User: The target is a GYD domain protein from Actinomycetes.

Target sequence: MPTFVYLGNYTASGLEGAMRDGFESRVTAVSDLLEAHGGKLLQMGFCLGEYDFVIVADVPDRKTALIAPMVAGAAGTVSVSTIELISAIEMSEVASMAKSSDFRVAGSGGN

Starting minibinder: SSFLDLEGMTKEQLIALAKFALAFVGDEEVREALRALLEMMEDPGTTPEEAREGLAEILDMVRARAEERRREQSH

Every structure and binding outcome here is predicted from a modeled interface, not measured. What do the binder mutations M9→Y and E12→I do?

Reply: Predicted affinity falls. In the loop before the binder's first helix, Y9 rests against target H37 just as M9 does. On helix 1, I12 only grazes target A36, like E12. The contacts don't explain the drop, and the starting sequence remains the working design.

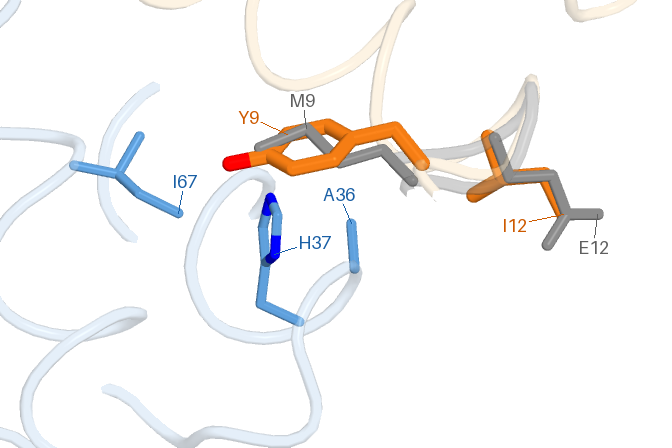
M9→Y and E12→I near target A36, H37 and I67, with old side chains gray, new ones orange and target residues blue. Dashes in these pictures mark polar contacts in a single prediction; a bond that most other predictions lack is treated as absent in the text.

User: What about M9→W with A23→E?

Reply: Predicted affinity rises. W9 keeps the contact with target H37 and also reaches target I67. On helix 1, E23 retains alanine's backbone hydrogen bond to target R26, adds a hydrogen bond to target S25, and packs against both. Binder F3, L4 and L17 lose contact with target V71, M70 and I67, respectively. The large ring and longer polar side chain plausibly outweigh those losses, though neither can be credited alone. Both enter the working design.

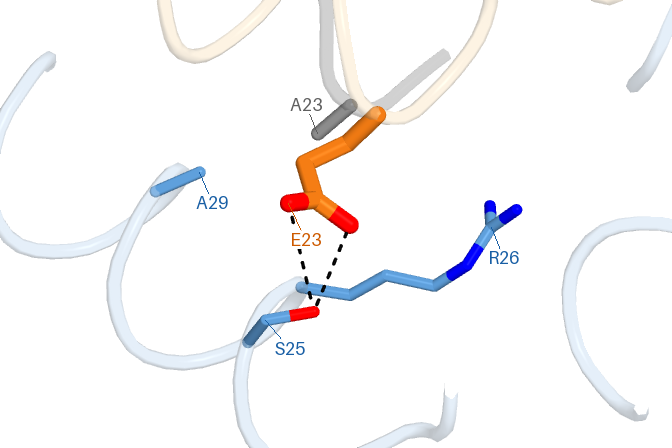
A23→E beside target S25, R26 and A29.

User: How does F20→A fare?

Reply: It brings a large fall in predicted affinity. F20, on helix 1, sits among target V30, L33, A68, V71 and A72, and the alanine mutant has no reliable bound position. A methyl group probably cannot fill this hydrophobic pocket, so F20 stays.

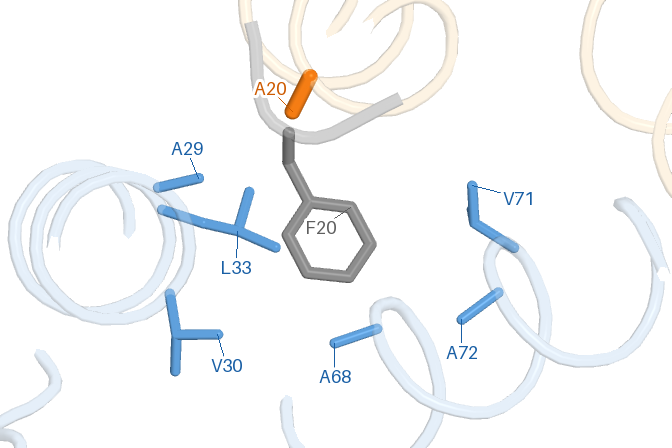
F20→A among target A29, V30, L33, A68, V71 and A72.

User: And L17→Y together with R31→P?

Reply: Predicted affinity falls sharply. In the working design, L17 on helix 1 touches target L33, and R31 on helix 2 forms a salt bridge with target D21. The mutant cannot be placed with confidence. Tyrosine may crowd the interface, while proline removes the charge and may distort its helix, so either could be responsible. Neither is kept.

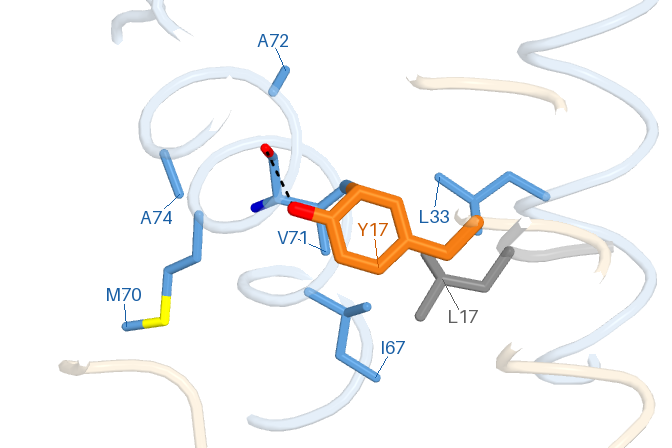
L17→Y with target L33, I67, M70, V71, A72 and A74.

User: What happens with A16→Y and K19→E?

Reply: There is a steep fall in predicted affinity. Both positions lie on helix 1, where A16 nestles against target L33 and K19 skims target A29. No dependable complex emerges for the mutant. A ring may not fit in alanine's space, although the charge reversal could also matter. The working design is unchanged.

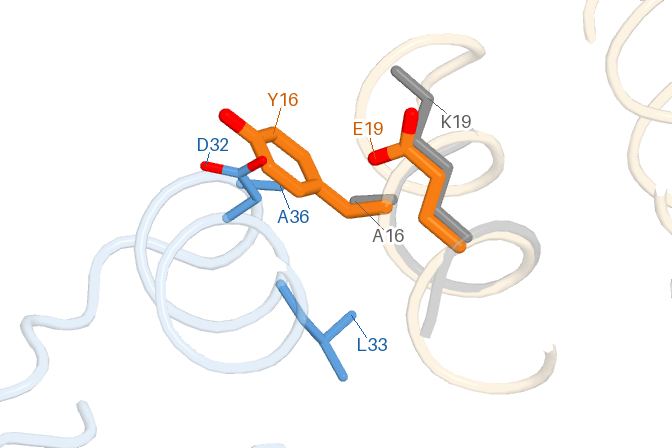
A16→Y and K19→E, overlaid on the earlier pose, near target D32, L33 and A36.

User: What does pairing L17→F with F20→Y do?

Reply: For this mutant, predicted affinity falls. F17 extends leucine's contact with target L33 to I67 and V71. Y20 hydrogen-bonds to the backbone of target A68 but gives up target V71 and A72, and binder A16 loses target L33. The added hydroxyl or the combined bulk may unsettle the hydrophobic fit. The working design keeps L17 and F20.

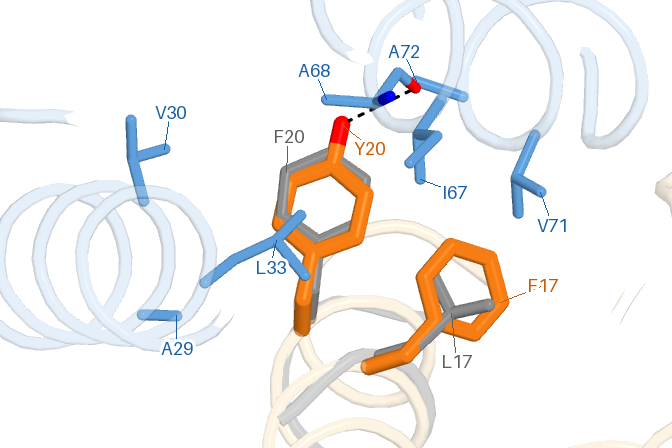
F20→Y and L17→F among target A29, V30, L33, I67, A68, V71 and A72.

User: How about F20→K and A66→I?

Reply: Predicted affinity falls a long way, and the bound arrangement becomes uncertain. Lysine would put a charge into the nonpolar target pocket that F20 fills, which is usually costly. A66, on helix 3, only brushes target A74. Losing the ring is the likelier cause given F20→A, but I66 may contribute. Both mutations are dropped.

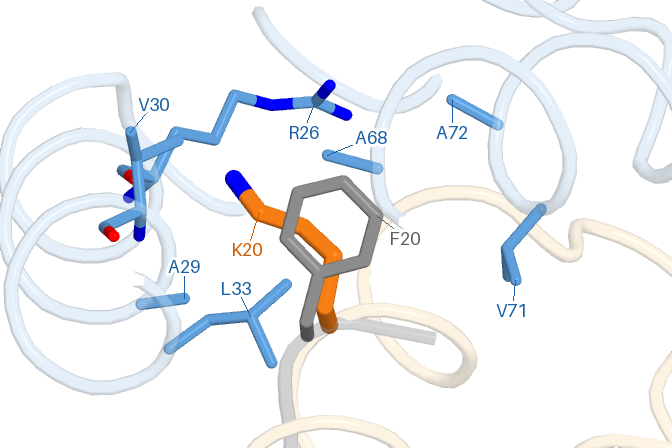
F20→K, overlaid on the earlier pose, with target R26, A29, V30, L33, A68, V71 and A72.

User: What follows from I58→L?

Reply: Predicted affinity holds about level. Neither side chain at this helix 3 position makes lasting contact with the target, and the two are similar in size and chemistry. I58 stays.

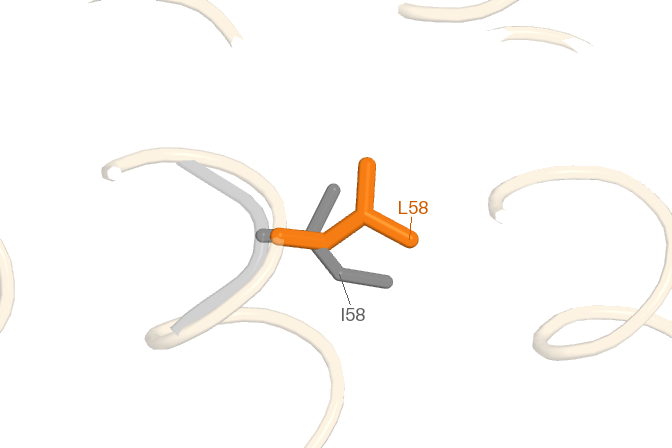
A close-up of I58→L in the binder.

User: What comes of A16→I with K19→V?

Reply: Predicted affinity falls heavily. Where A16 lies against target L33 and K19 just reaches target A29, the mutant gives no trustworthy arrangement to compare. Isoleucine may be too large for position 16, as tyrosine may be. Both new side chains also branch close to the backbone, which tends to suit a helix poorly. The working design retains A16 and K19.

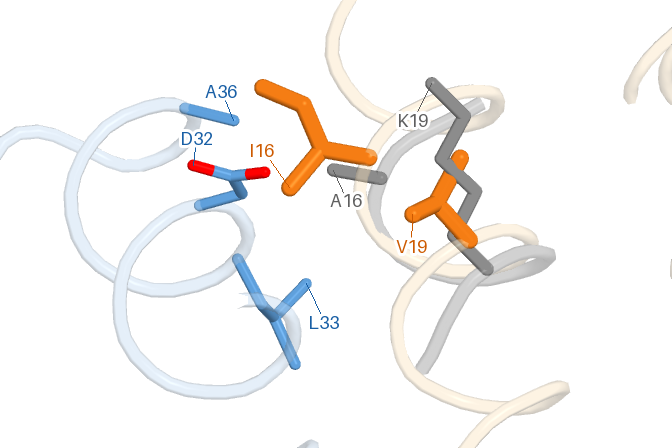
A16→I and K19→V, overlaid on the earlier pose, near target D32, L33 and A36.

User: And G26→A with R63→K?

Reply: This pair makes predicted affinity rise. In the loop after helix 1, G26 grazes target T77, while A26 grazes target S13 as well. On helix 3, neither R63 nor K63 steadily engages the target here. Elsewhere, binder L4 gains target I67, and binder E23 approaches the like-charged target D21. These shifts don't clearly explain the gain, though alanine might stiffen the loop. Both mutations are carried forward.

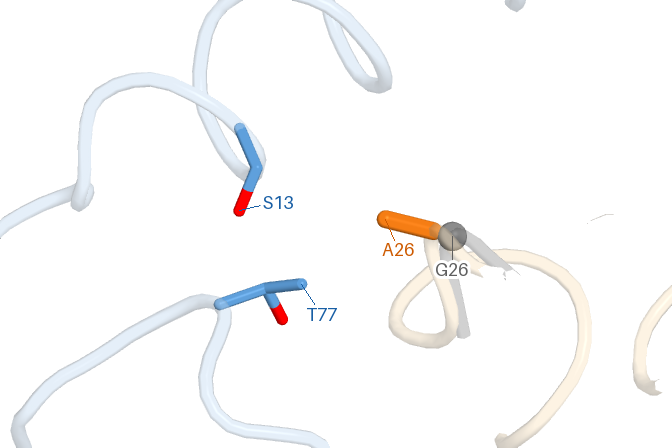
G26→A near target S13 and T77.

User: What is the effect of V25→S?

Reply: Predicted affinity is essentially unchanged. In the same binder loop, V25 only brushes target A75, and S25 lightly meets target R20, A75 and T77. Binder E23 and F24 pick up target A29 and V30, respectively, and binder R69 hydrogen-bonds to the backbone of target A75, all without a clear net benefit. Position 25 seems peripheral enough to accept a small polar side chain. V25 remains in the working design.

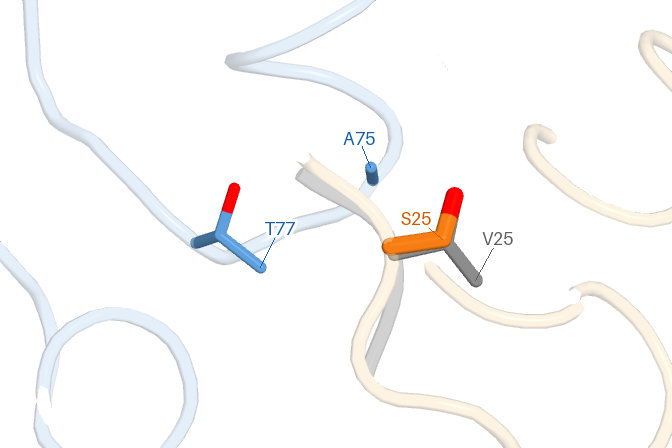
V25→S near target A75 and T77.

User: How does D27→E fare?

Reply: Predicted affinity rises with this mutation. Neither aspartate nor the longer glutamate at this loop position has a lasting contact with the target. The differences appear elsewhere: R69, on the binder's helix 3, gains hydrogen bonds to the backbones of target A75 and G76, while binder L4 loses target I67. The benefit may be indirect, perhaps through a small shift in how the binder sits. E27 joins the working design.

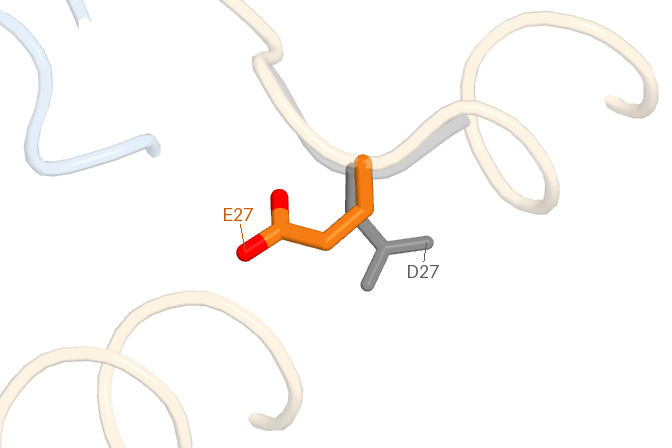
A close-up of D27→E in the binder.

User: What about E23→A together with A33→G?

Reply: The result is a fall in predicted affinity. A23 keeps the backbone hydrogen bond to target R26, but loses glutamate's hydrogen bond to target S25 and its packing against both residues. Binder position 33, on helix 2, stays clear of the target in either form. The outcome fits a useful role for E23, although glycine could also weaken helix 2. Neither mutation is adopted.

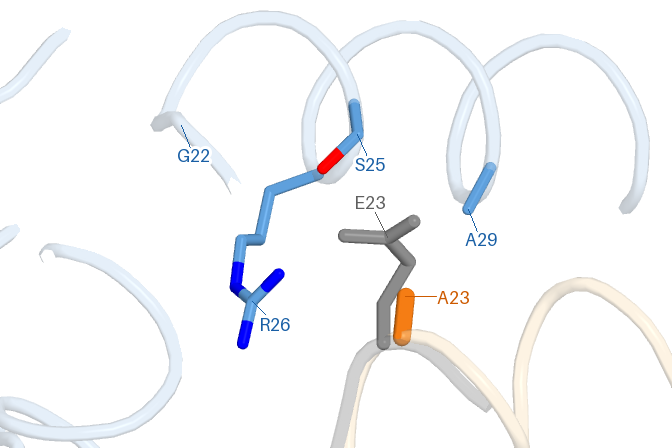
E23→A beside target G22, S25, R26 and A29.

User: And H75→Q?

Reply: Predicted affinity stays about where it is. This is the binder's last residue, and neither histidine nor glutamine steadily touches the target, so there is probably little for the swap to affect. The working design keeps H75.

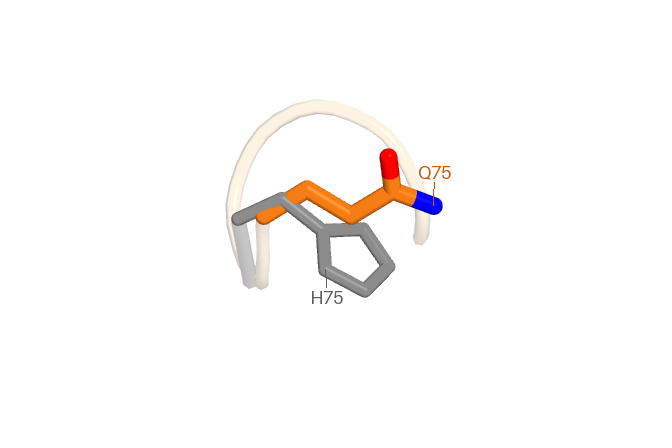
A close-up of H75→Q in the binder.

User: What happens with A16→I and K19→I?

Reply: Predicted affinity falls steeply. I16 touches target D32 and A36 in addition to alanine's partner, target L33, while I19 loses lysine's faint contact with target A29. Binder F20 and E23 gain target A29, but binder F3, E23 and A66 stop packing against target V71, R26 and A75, respectively. Extra bulk at position 16 may push the binder out of its seat. That would fit every enlargement tried there, although each also replaces K19. Both mutations are left out.

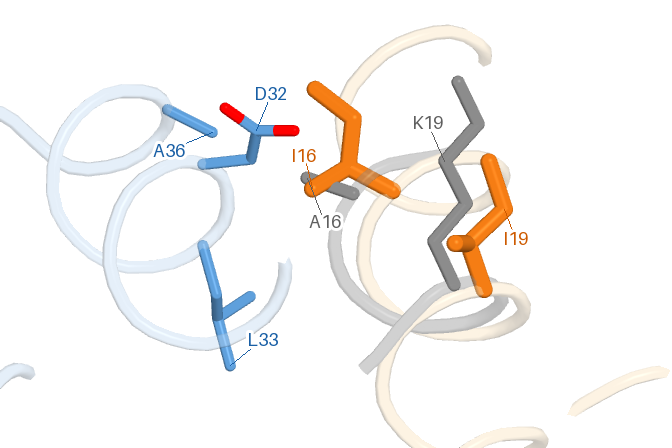
A16→I and K19→I near target D32, L33 and A36.

User: What does combining Q13→F with L59→M do?

Reply: It gives a large fall in predicted affinity. On helix 1, Q13 lies against target A36 and H37 and hydrogen-bonds to the backbone of that alanine. F13 keeps the packing and adds target L33, but its ring cannot make the bond. On helix 3, M59 rests against target V71, which L59 only skims. Binder W9 gains target K63 and T64, and binder L17 gains target I67, while binder F3 and A66 lose target V71 and A75. The added packing may not repay the lost hydrogen bond and altered fit, though the two mutations cannot be separated. Q13 and L59 stay.

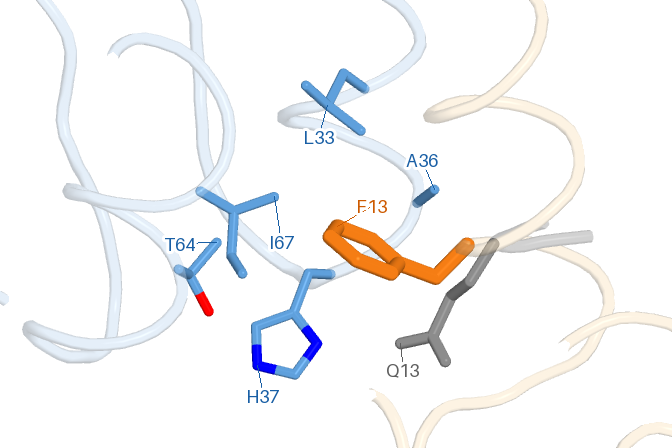
Q13→F among target L33, A36, H37, T64 and I67.

User: How about L17→F with E23→T?

Reply: Predicted affinity falls sharply here. F17 adds target I67 to leucine's contacts with target L33 and V71. T23 keeps both the packing and the backbone hydrogen bond with target R26, but no longer reaches target S25. Meanwhile, binder F20 loses target V71 and A72, and binder F24 loses target R26. Position 20 loses the same two partners in the earlier mutant containing L17→F, which suggests that a ring at 17 crowds its neighbor. The shorter side chain at 23 may add to the cost, and the working design takes neither.

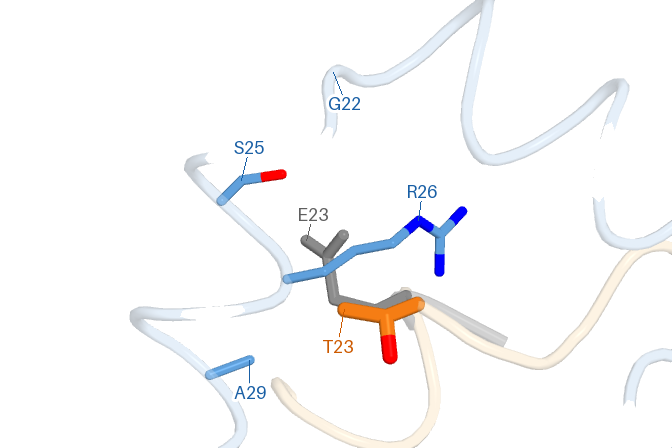
E23→T beside target G22, S25, R26 and A29.

User: Which design comes out best overall?

Reply: It is the working design carrying M9→W, A23→E, G26→A, D27→E and R63→K. Its predicted affinity is far above that of the start, and its interface is modeled with confidence.

Final sequence: SSFLDLEGWTKEQLIALAKFALEFVAEEEVREALRALLEMMEDPGTTPEEAREGLAEILDMVKARAEERRREQSH

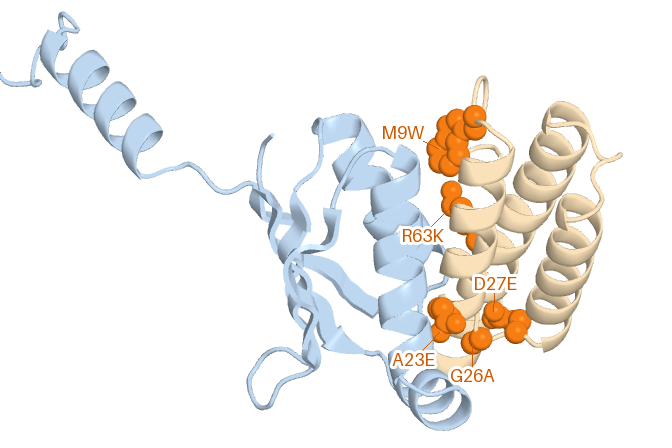
The whole final complex, with the target pale blue, the binder pale orange and the side chains that differ from the start as orange spheres.

User: What does this target want from a binder?

Reply: The predictions favor a helix laid against the target's hydrophobic patch, with a nonpolar ring at its center. Binder F20 fills the pocket formed by target V30, L33, A68, V71 and A72, supported by a small A16 and a medium, aliphatic L17. Other binder rings extend the interface: F24 against target R26, A72 and V78, F3 against target M70, V71 and A74, and W9 against target H37 and I67. F3 and F24 are never mutated, so their roles rest on contacts alone.

Around that core, the predictions favor polar side chains long enough to reach a partner. Binder Q13 hydrogen-bonds to the backbone of target A36, binder E23 to target S25, and binder R69 to the backbones of target A75 and G76, while binder R31 forms a salt bridge with target D21. E27 and the pair A26 and K63 are also favored, for less evident reasons, with binder K63 touching target A74 in the final complex.

The predictions argue against a small, charged or hydroxyl-bearing side chain at binder position 20, extra bulk at 16, rings at 13 or 17, a shorter side chain at 23, and proline or glycine in helix 2. Apart from F20→A, those warnings come from paired mutations, so the blame is uncertain. Several mutants gain contacts while predicted affinity falls, which suggests that preserving the fit around F20 matters more than adding hydrophobic bulk.